The target is a class IV adenylate cyclase from Gemmatimonadota.

Target sequence: MREVELKSVVDDPALRRSLLERGGGRLVFAGQLTDYRYDHRDVDLAGRDHVLRLRVYDSDKGREGHIDWKGETRYEGGYKVREEISTGVSDPDAIAVILKKLGFAVIQPIEREIAQYELDGAIVRFEQYPKMDVLVEVEGSPDAIERAITVMGLPRSGFTTGRLADFVARYEARSGQTAALTRADLPADSSKG

Starting minibinder sequence: SPAEEFVDRELAELAREKARTPEGREFARLLEQLRREMREAAEAGRPNGSRIAGARFFRRYRRRITPEDEELMLKVLRRLLID

Modelled complex:
């Protein structure tokens, strides 16, 4: 299945969310999303270009887990293509224990506060981190993505295919500060003042 | 990419620091070899080539270096796994 997405820094999330809502966007989730990327010393998923990931969604309506596998990246017709297998899990804590007992370890946890919208075939997700720029991700057909960007009033030139790692590197270069993608990575004082 | 550029700079700096002493020179050579292999993989145009090359290099050499040096290399390479 082909996925098309773009990602951008957001300078005024409250305004952009308001514009999206007025343009017909519907909020489908608000809460915490925690990503746990796993690897195993003997399997070396990173060296195979595979991903094993547990996602945990927490909101005032409950806790929901998903376990994902992604296969190696390929180029087809100028697009990146990757097989993805995903399923829900009723007990994400139990899955985490199972993986640990099998020798898997979390490589890089990522904690996000998110607000996710649907707008006319696009999925638009705002992502706030403990200490990093606020991002927005837009997924859908190319037309749906472009309409969502227009509705939000964000500069099109800011939307790229860059990965989170690229946005982190840009943040650190611009700010001179170390990003924090989990609360545990925050310094004792959340400001560097 | 910005993340790949950051990692390359960090590996270069670590290699320079380790090369200052006789005890660190072998690890410094491995770090420079790692940088070369990652660059070659990126230039070959394979998706995620630099990151994959880094992961494979780490697995291949991790048992030939001290636990301290292993941790230093892993800390830098892990930056490419942020999704």

All structures and effects described here are computational predictions, not measurements.

## Variant 1: P2H+A3R

P2H+A3R is predicted to impair binding severely. In the starting design, both residues lie in binder helix 1, where P2 rests against target D166 and R170, while A3 touches target A165 and hydrogen-bonds to D166 through its backbone. The variant cannot be placed reliably on the target. The larger side chains may not fit against this target helix, though neither is tested alone. The starting sequence remains the working design.

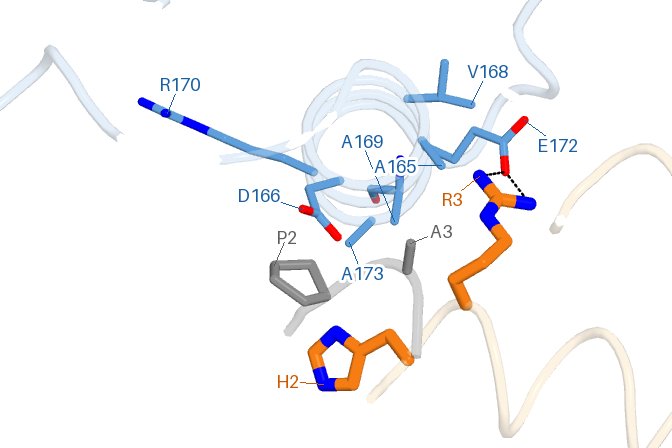
P2H+A3R near target A165, D166 and R170, with old side chains gray, new ones orange and target residues blue. Here and below, any dashes link polar atoms that lie close in one sampled model; the text counts only contacts that most of the models share.

## Variant 2: F6L+I82L

F6L+I82L leaves computed binding about the same and is not kept. In helix 1, F6 only grazes target E172, whereas L6 rests on target A169. Near the binder's C-terminus, L82 preserves the isoleucine's contacts with target Q108, L164, A165 and L181 and adds I110 and V168. This largely nonpolar patch appears to accept either isomer.

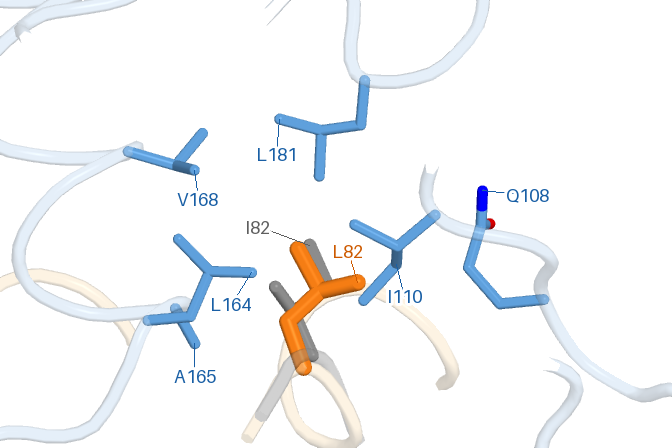
I82L among target Q108, I110, L164, A165, V168 and L181.

## Variant 3: R62D

R62D is strongly disfavored by the calculation and is discarded. In helix 3, R62 lies against target R41 despite their shared positive charge. Aspartate might seem a better partner, yet no dependable complex emerges. Contact made by the long arginine side chain may matter more here than charge complementarity.

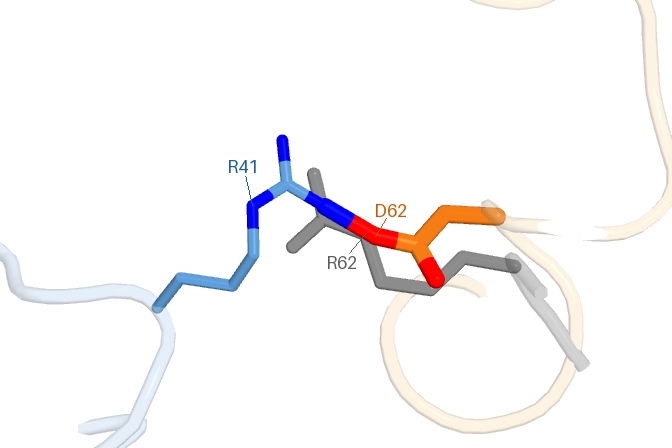
R62D beside target R41.

## Variant 4: P2Y+A3R

With P2Y+A3R, computed binding goes down sharply, and the working design stands. The close fit of binder P2 and A3 against target A165, D166 and R170 gives way to an uncertain placement. A3R is shared with variant 1 and is a plausible cause, but both variants also replace the proline.

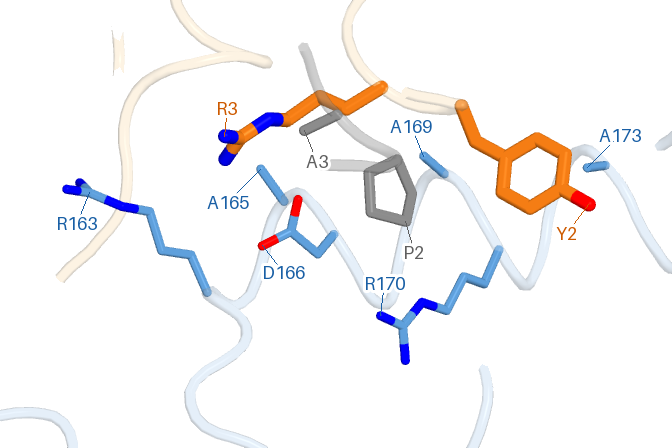
P2Y+A3R near target A165, D166, A169 and R170.

## Variant 5: P2E+R78W

P2E+R78W is expected to reduce affinity greatly and is dropped. Binder E2 forms a salt bridge with target R170 but also sits near the negatively charged D166. In helix 4, W78 exchanges the arginine's contact with target I107 for Q108, V168 and L181, while binder L81 loses its packing against target R37. Charge repulsion, loss of proline or the bulky indole could each contribute.

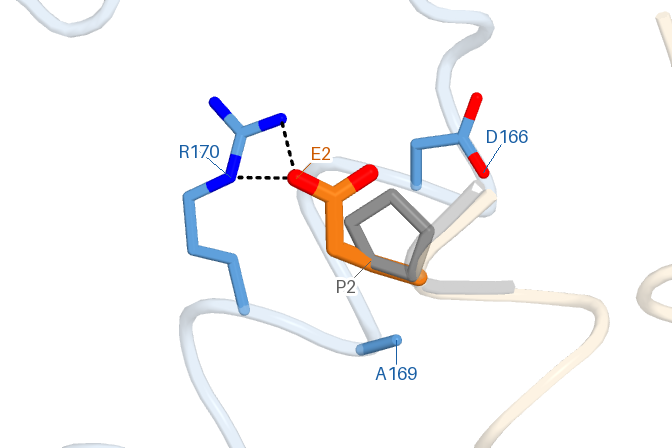
P2E near target D166, A169 and R170.

## Variant 6: R56Y

R56Y is predicted to impair binding substantially, so the arginine stays. From helix 3, R56 lies against target G47 and hydrogen-bonds to its backbone; tyrosine makes no lasting contact with the target. A flexible hydrogen-bond donor probably reaches this backbone where a rigid ring cannot. A new salt bridge between binder R59 and target D44 does not make up the difference.

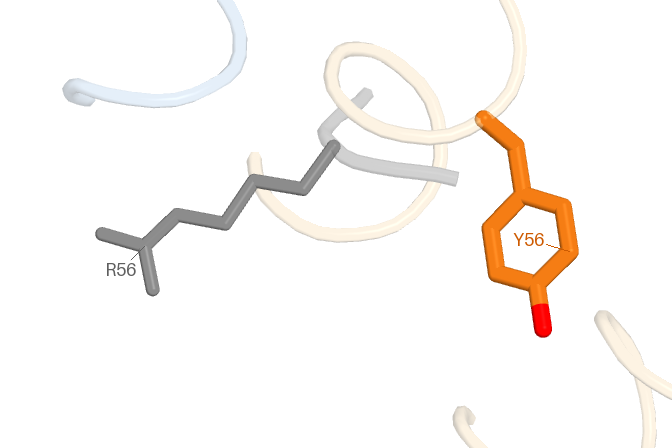
R56Y with the old binder superimposed on the new pose and no target residue near enough to draw.

## Variant 7: R78K+I82L

R78K+I82L is predicted to improve binding and becomes the working design. Binder K78 keeps the contact with target I107 and adds a hydrogen bond to its backbone. Binder L82 extends its nonpolar contacts to target I110 while retaining the main-chain hydrogen bond with A165. Since I82L brings no net gain alongside F6L, the lysine may be important, but neither mutation is isolated.

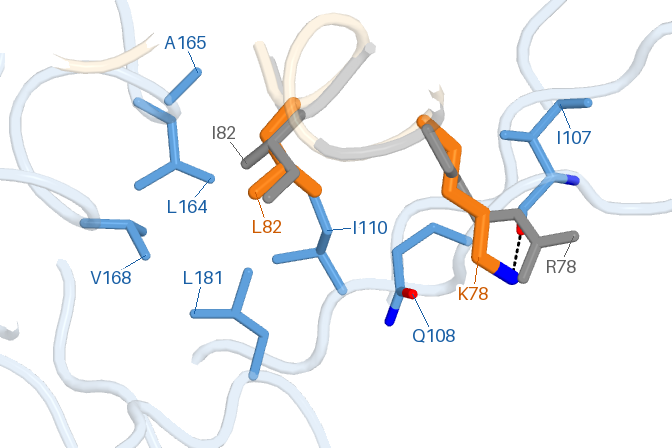
R78K+I82L with target I107, Q108, I110, L164, A165 and L181.

## Variant 8: I52R+L81E

The calculation strongly disfavors I52R+L81E, which is set aside. In helix 3, R52 retains the isoleucine's contacts with target G47 and D49 and hydrogen-bonds to the G47 backbone. In helix 4, E81 replaces leucine's packing against target R37 with a salt bridge. Meanwhile, binder D83 loses its links to target R112 and R163. The new polar contacts may not repay these losses and the cost of stripping water from charged groups.

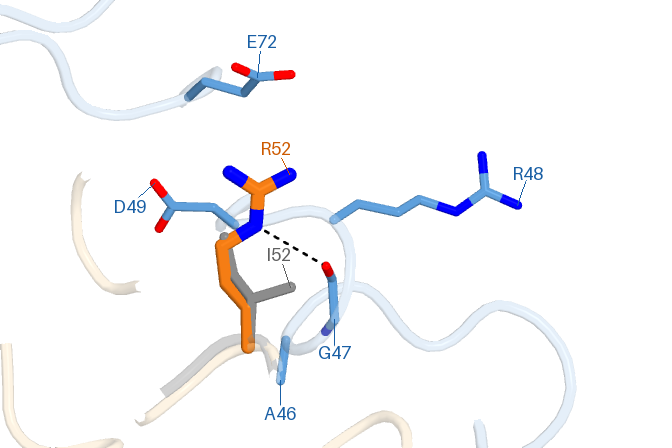
I52R near target A46, G47, R48, D49 and E72.

## Variant 9: F6R+L80V

Computed binding falls steeply with F6R+L80V, and neither mutation is kept. Binder R6 forms a salt bridge with target E172, which phenylalanine only brushes. In helix 4, V80 preserves the backbone hydrogen bond to target R163, but nearby K78 loses its hydrogen bond to target I107 and L81 its packing against target R37. Valine is β-branched and suits helices poorly, so it may disturb this segment, although R6 could also be responsible.

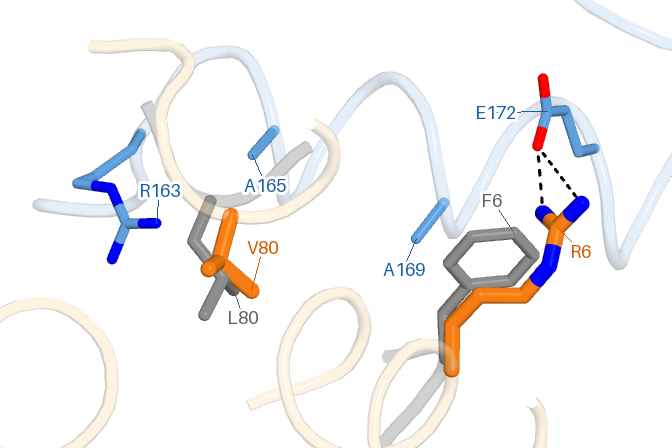
F6R+L80V with target R163, A165, A169 and E172.

## Variant 10: A3S+L80M

A3S+L80M has little effect on predicted binding and is not adopted. Binder S3 keeps the alanine's contacts and adds a hydrogen bond to target D166, while M80 makes the same backbone bond to target R163 as leucine. Elsewhere, binder P47 and N48 lose contacts with target T73 and D49, respectively. A small polar residue seems tolerable at position 3.

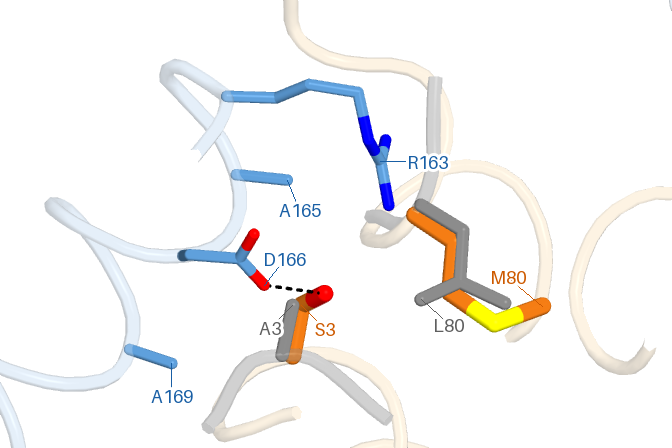
A3S+L80M with target R163, A165, D166 and A169.

## Variant 11: P47K+D83K

P47K+D83K is expected to reduce affinity drastically and is discarded. In the working design, loop residue P47 rests on target T73 and Y75, and the terminal D83 forms salt bridges with target R37 and R163. The variant has no reliable bound arrangement. Lysine at position 83 is probably repelled by these arginines, and losing proline may also loosen the binder loop.

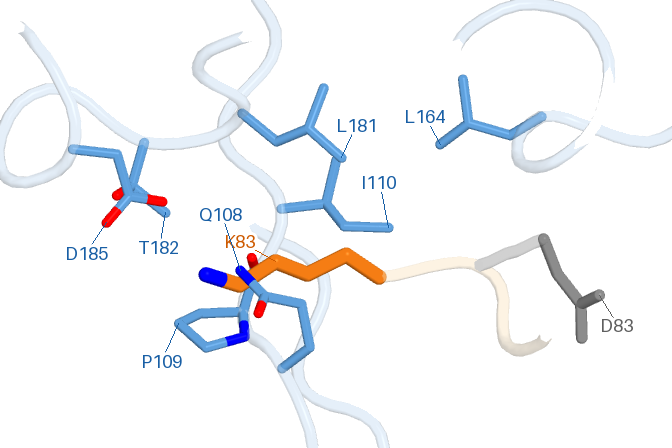
D83K, with the variant superimposed on the earlier pose, near target Q108, I110, L164 and L181.

## Variant 12: R51M

R51M is favored by the calculation and enters the working design. In helix 3, R51 forms a salt bridge with target D49 but lies close to target R37, R82 and R163. Methionine instead packs against target A46 and D49. Removing a positive charge from this basic region likely outweighs the lost bridge. Binder D83 also changes partners, releasing target R112 and R163 and pairing with K70.

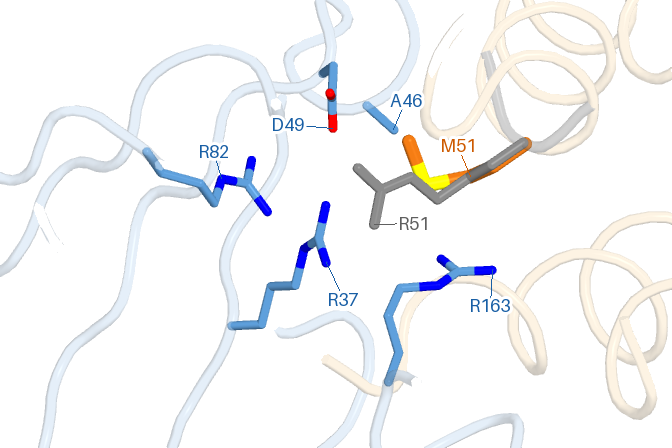
R51M among target R37, A46, D49, R82 and R163.

## Variant 13: F6M+L80G

Computed binding goes up with F6M+L80G, and both mutations are carried forward. Where F6 only skims target E172, M6 settles on target A169, a small nonpolar surface that may suit a flexible side chain. Binder G80 keeps the backbone hydrogen bond to target R163, which requires no side chain. Binder R46 also gains a salt bridge with target E72, though M51 loses contact with target D49. The contributions of the two mutations cannot be separated.

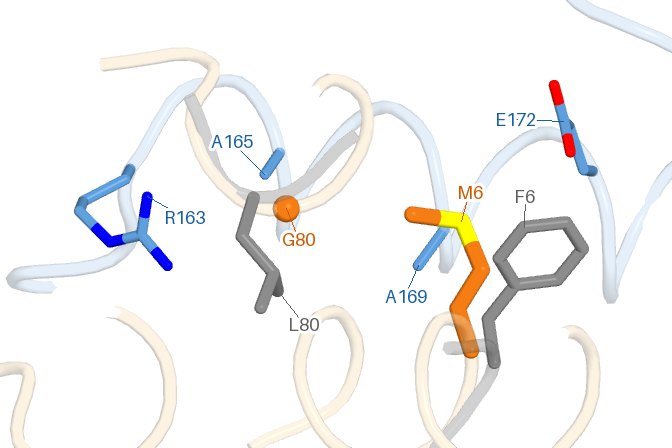
F6M+L80G with target R163, A165, A169 and E172.

## Variant 14: N48Y+D83A

N48Y+D83A is predicted to impair binding and is not retained. Binder loop residue N48 hydrogen-bonds to target D49 and R163, whereas tyrosine merely lies against them. Binder A83 preserves a main-chain bond with target L164 but gives up the aspartate's salt bridges to target K70, K80 and R82. Both mutations remove polar interactions with a highly charged surface, and either could account for the decline.

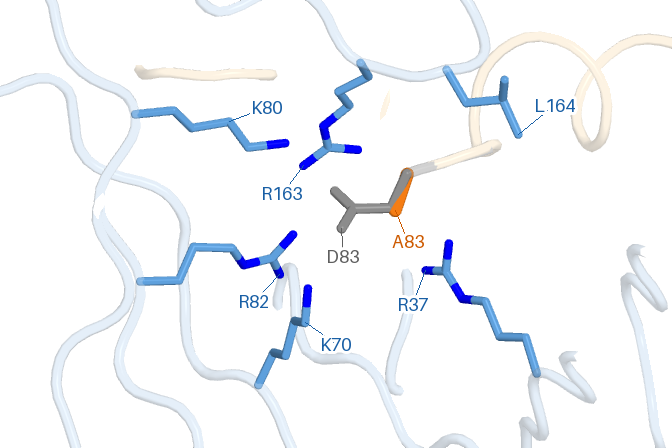
D83A near target K70, K80, R82 and L164.

## Variant 15: R79Q+L81R

R79Q+L81R is heavily disfavored by the calculation, leaving the working design in place. In helix 4, Q79 loses the arginine's salt bridge to target E172 and makes only glancing contact with target A165. Like leucine, R81 touches target A46 and bonds to target R37 through its backbone, but it brings a positive charge toward that arginine. The lost bridge and possible repulsion are both plausible causes.

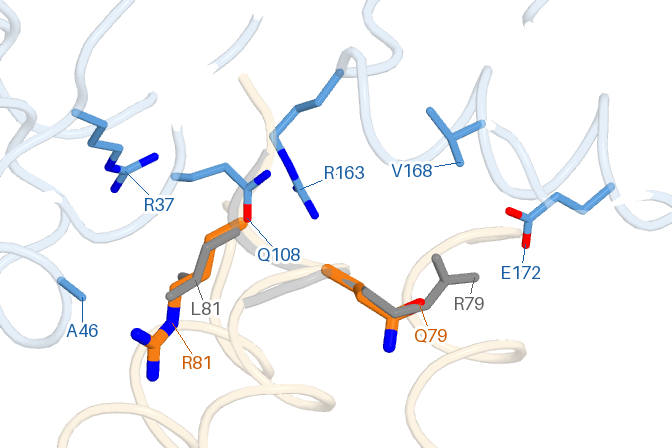
R79Q+L81R with target R37, A46, R163 and E172.

## Variant 16: F58M+K78R

Expected affinity is essentially unchanged by F58M+K78R, which is not kept. In helix 3, M58 loses the phenylalanine's contacts with target D42 and V43. Binder R78 matches lysine, touching target I107 and making a backbone hydrogen bond to target Q108. Either basic residue seems acceptable in this background; the contacts do not explain why losing the ring carries no evident cost.

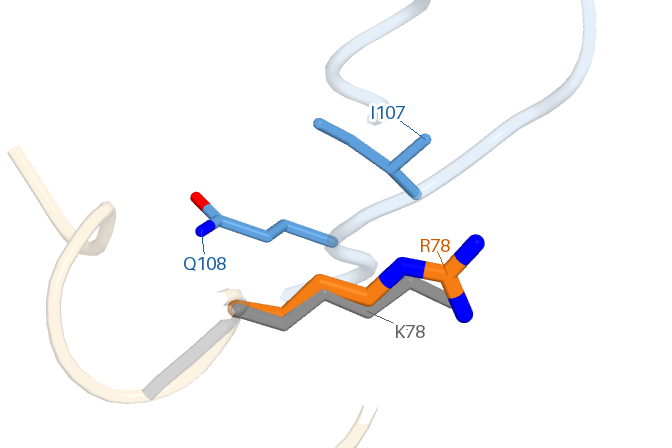
K78R beside target I107 and Q108.

## Final design and target preferences

The best design is variant 13, which carries F6M+R51M+R78K+L80G+I82L and is predicted to bind far better than the starting design.

Final sequence: SPAEEMVDRELAELAREKARTPEGREFARLLEQLRREMREAAEAGRPNGSMIAGARFFRRYRRRITPEDEELMLKVLKRGLLD

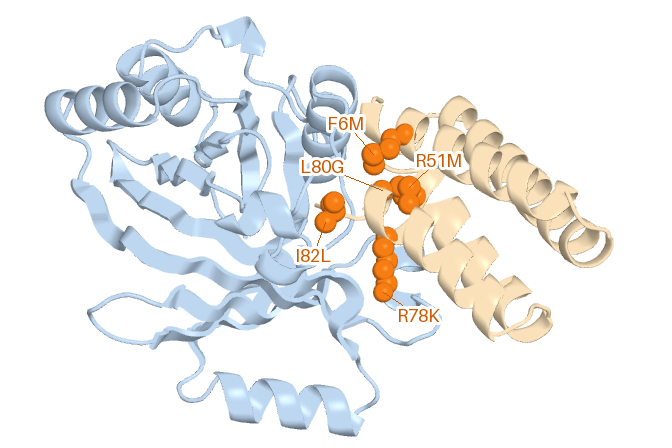
The final complex, with the target pale blue, the binder pale orange and side chains that differ from the start as orange spheres.

At the binder's C-terminal end, the predictions favor an aliphatic residue at position 82 against target I110, L164 and L181, followed by aspartate at 83 facing target K70, K80 and R82. Lysine or arginine fits at 78, arginine at 79 pairs with target E172, and leucine suits 81. Position 80 interacts through its backbone, and glycine suffices there.

In the middle of the binder, single mutations give the clearest evidence: the calculation prefers uncharged methionine at 51, near the target's arginine cluster, and arginine at both 56 and 62, against target G47 and R41. Binder P47 and N48 supply loop packing and hydrogen bonds. In helix 1, the favored pattern is proline at 2, a small residue at 3 beside target D166, and methionine at 6 against target A169.

The predictions argue against tyrosine at 56 and aspartate at 62. With less certainty, because the mutations come in pairs, they also disfavor bulky residues at 2, 3, 48 and 78 in the forms tried, charge at 2, 6, 47 or 81, valine at 80, and loss of the charges at 79 and 83. An added salt bridge is not enough to improve computed binding, and any charged side chain is best judged against all the target charges around it.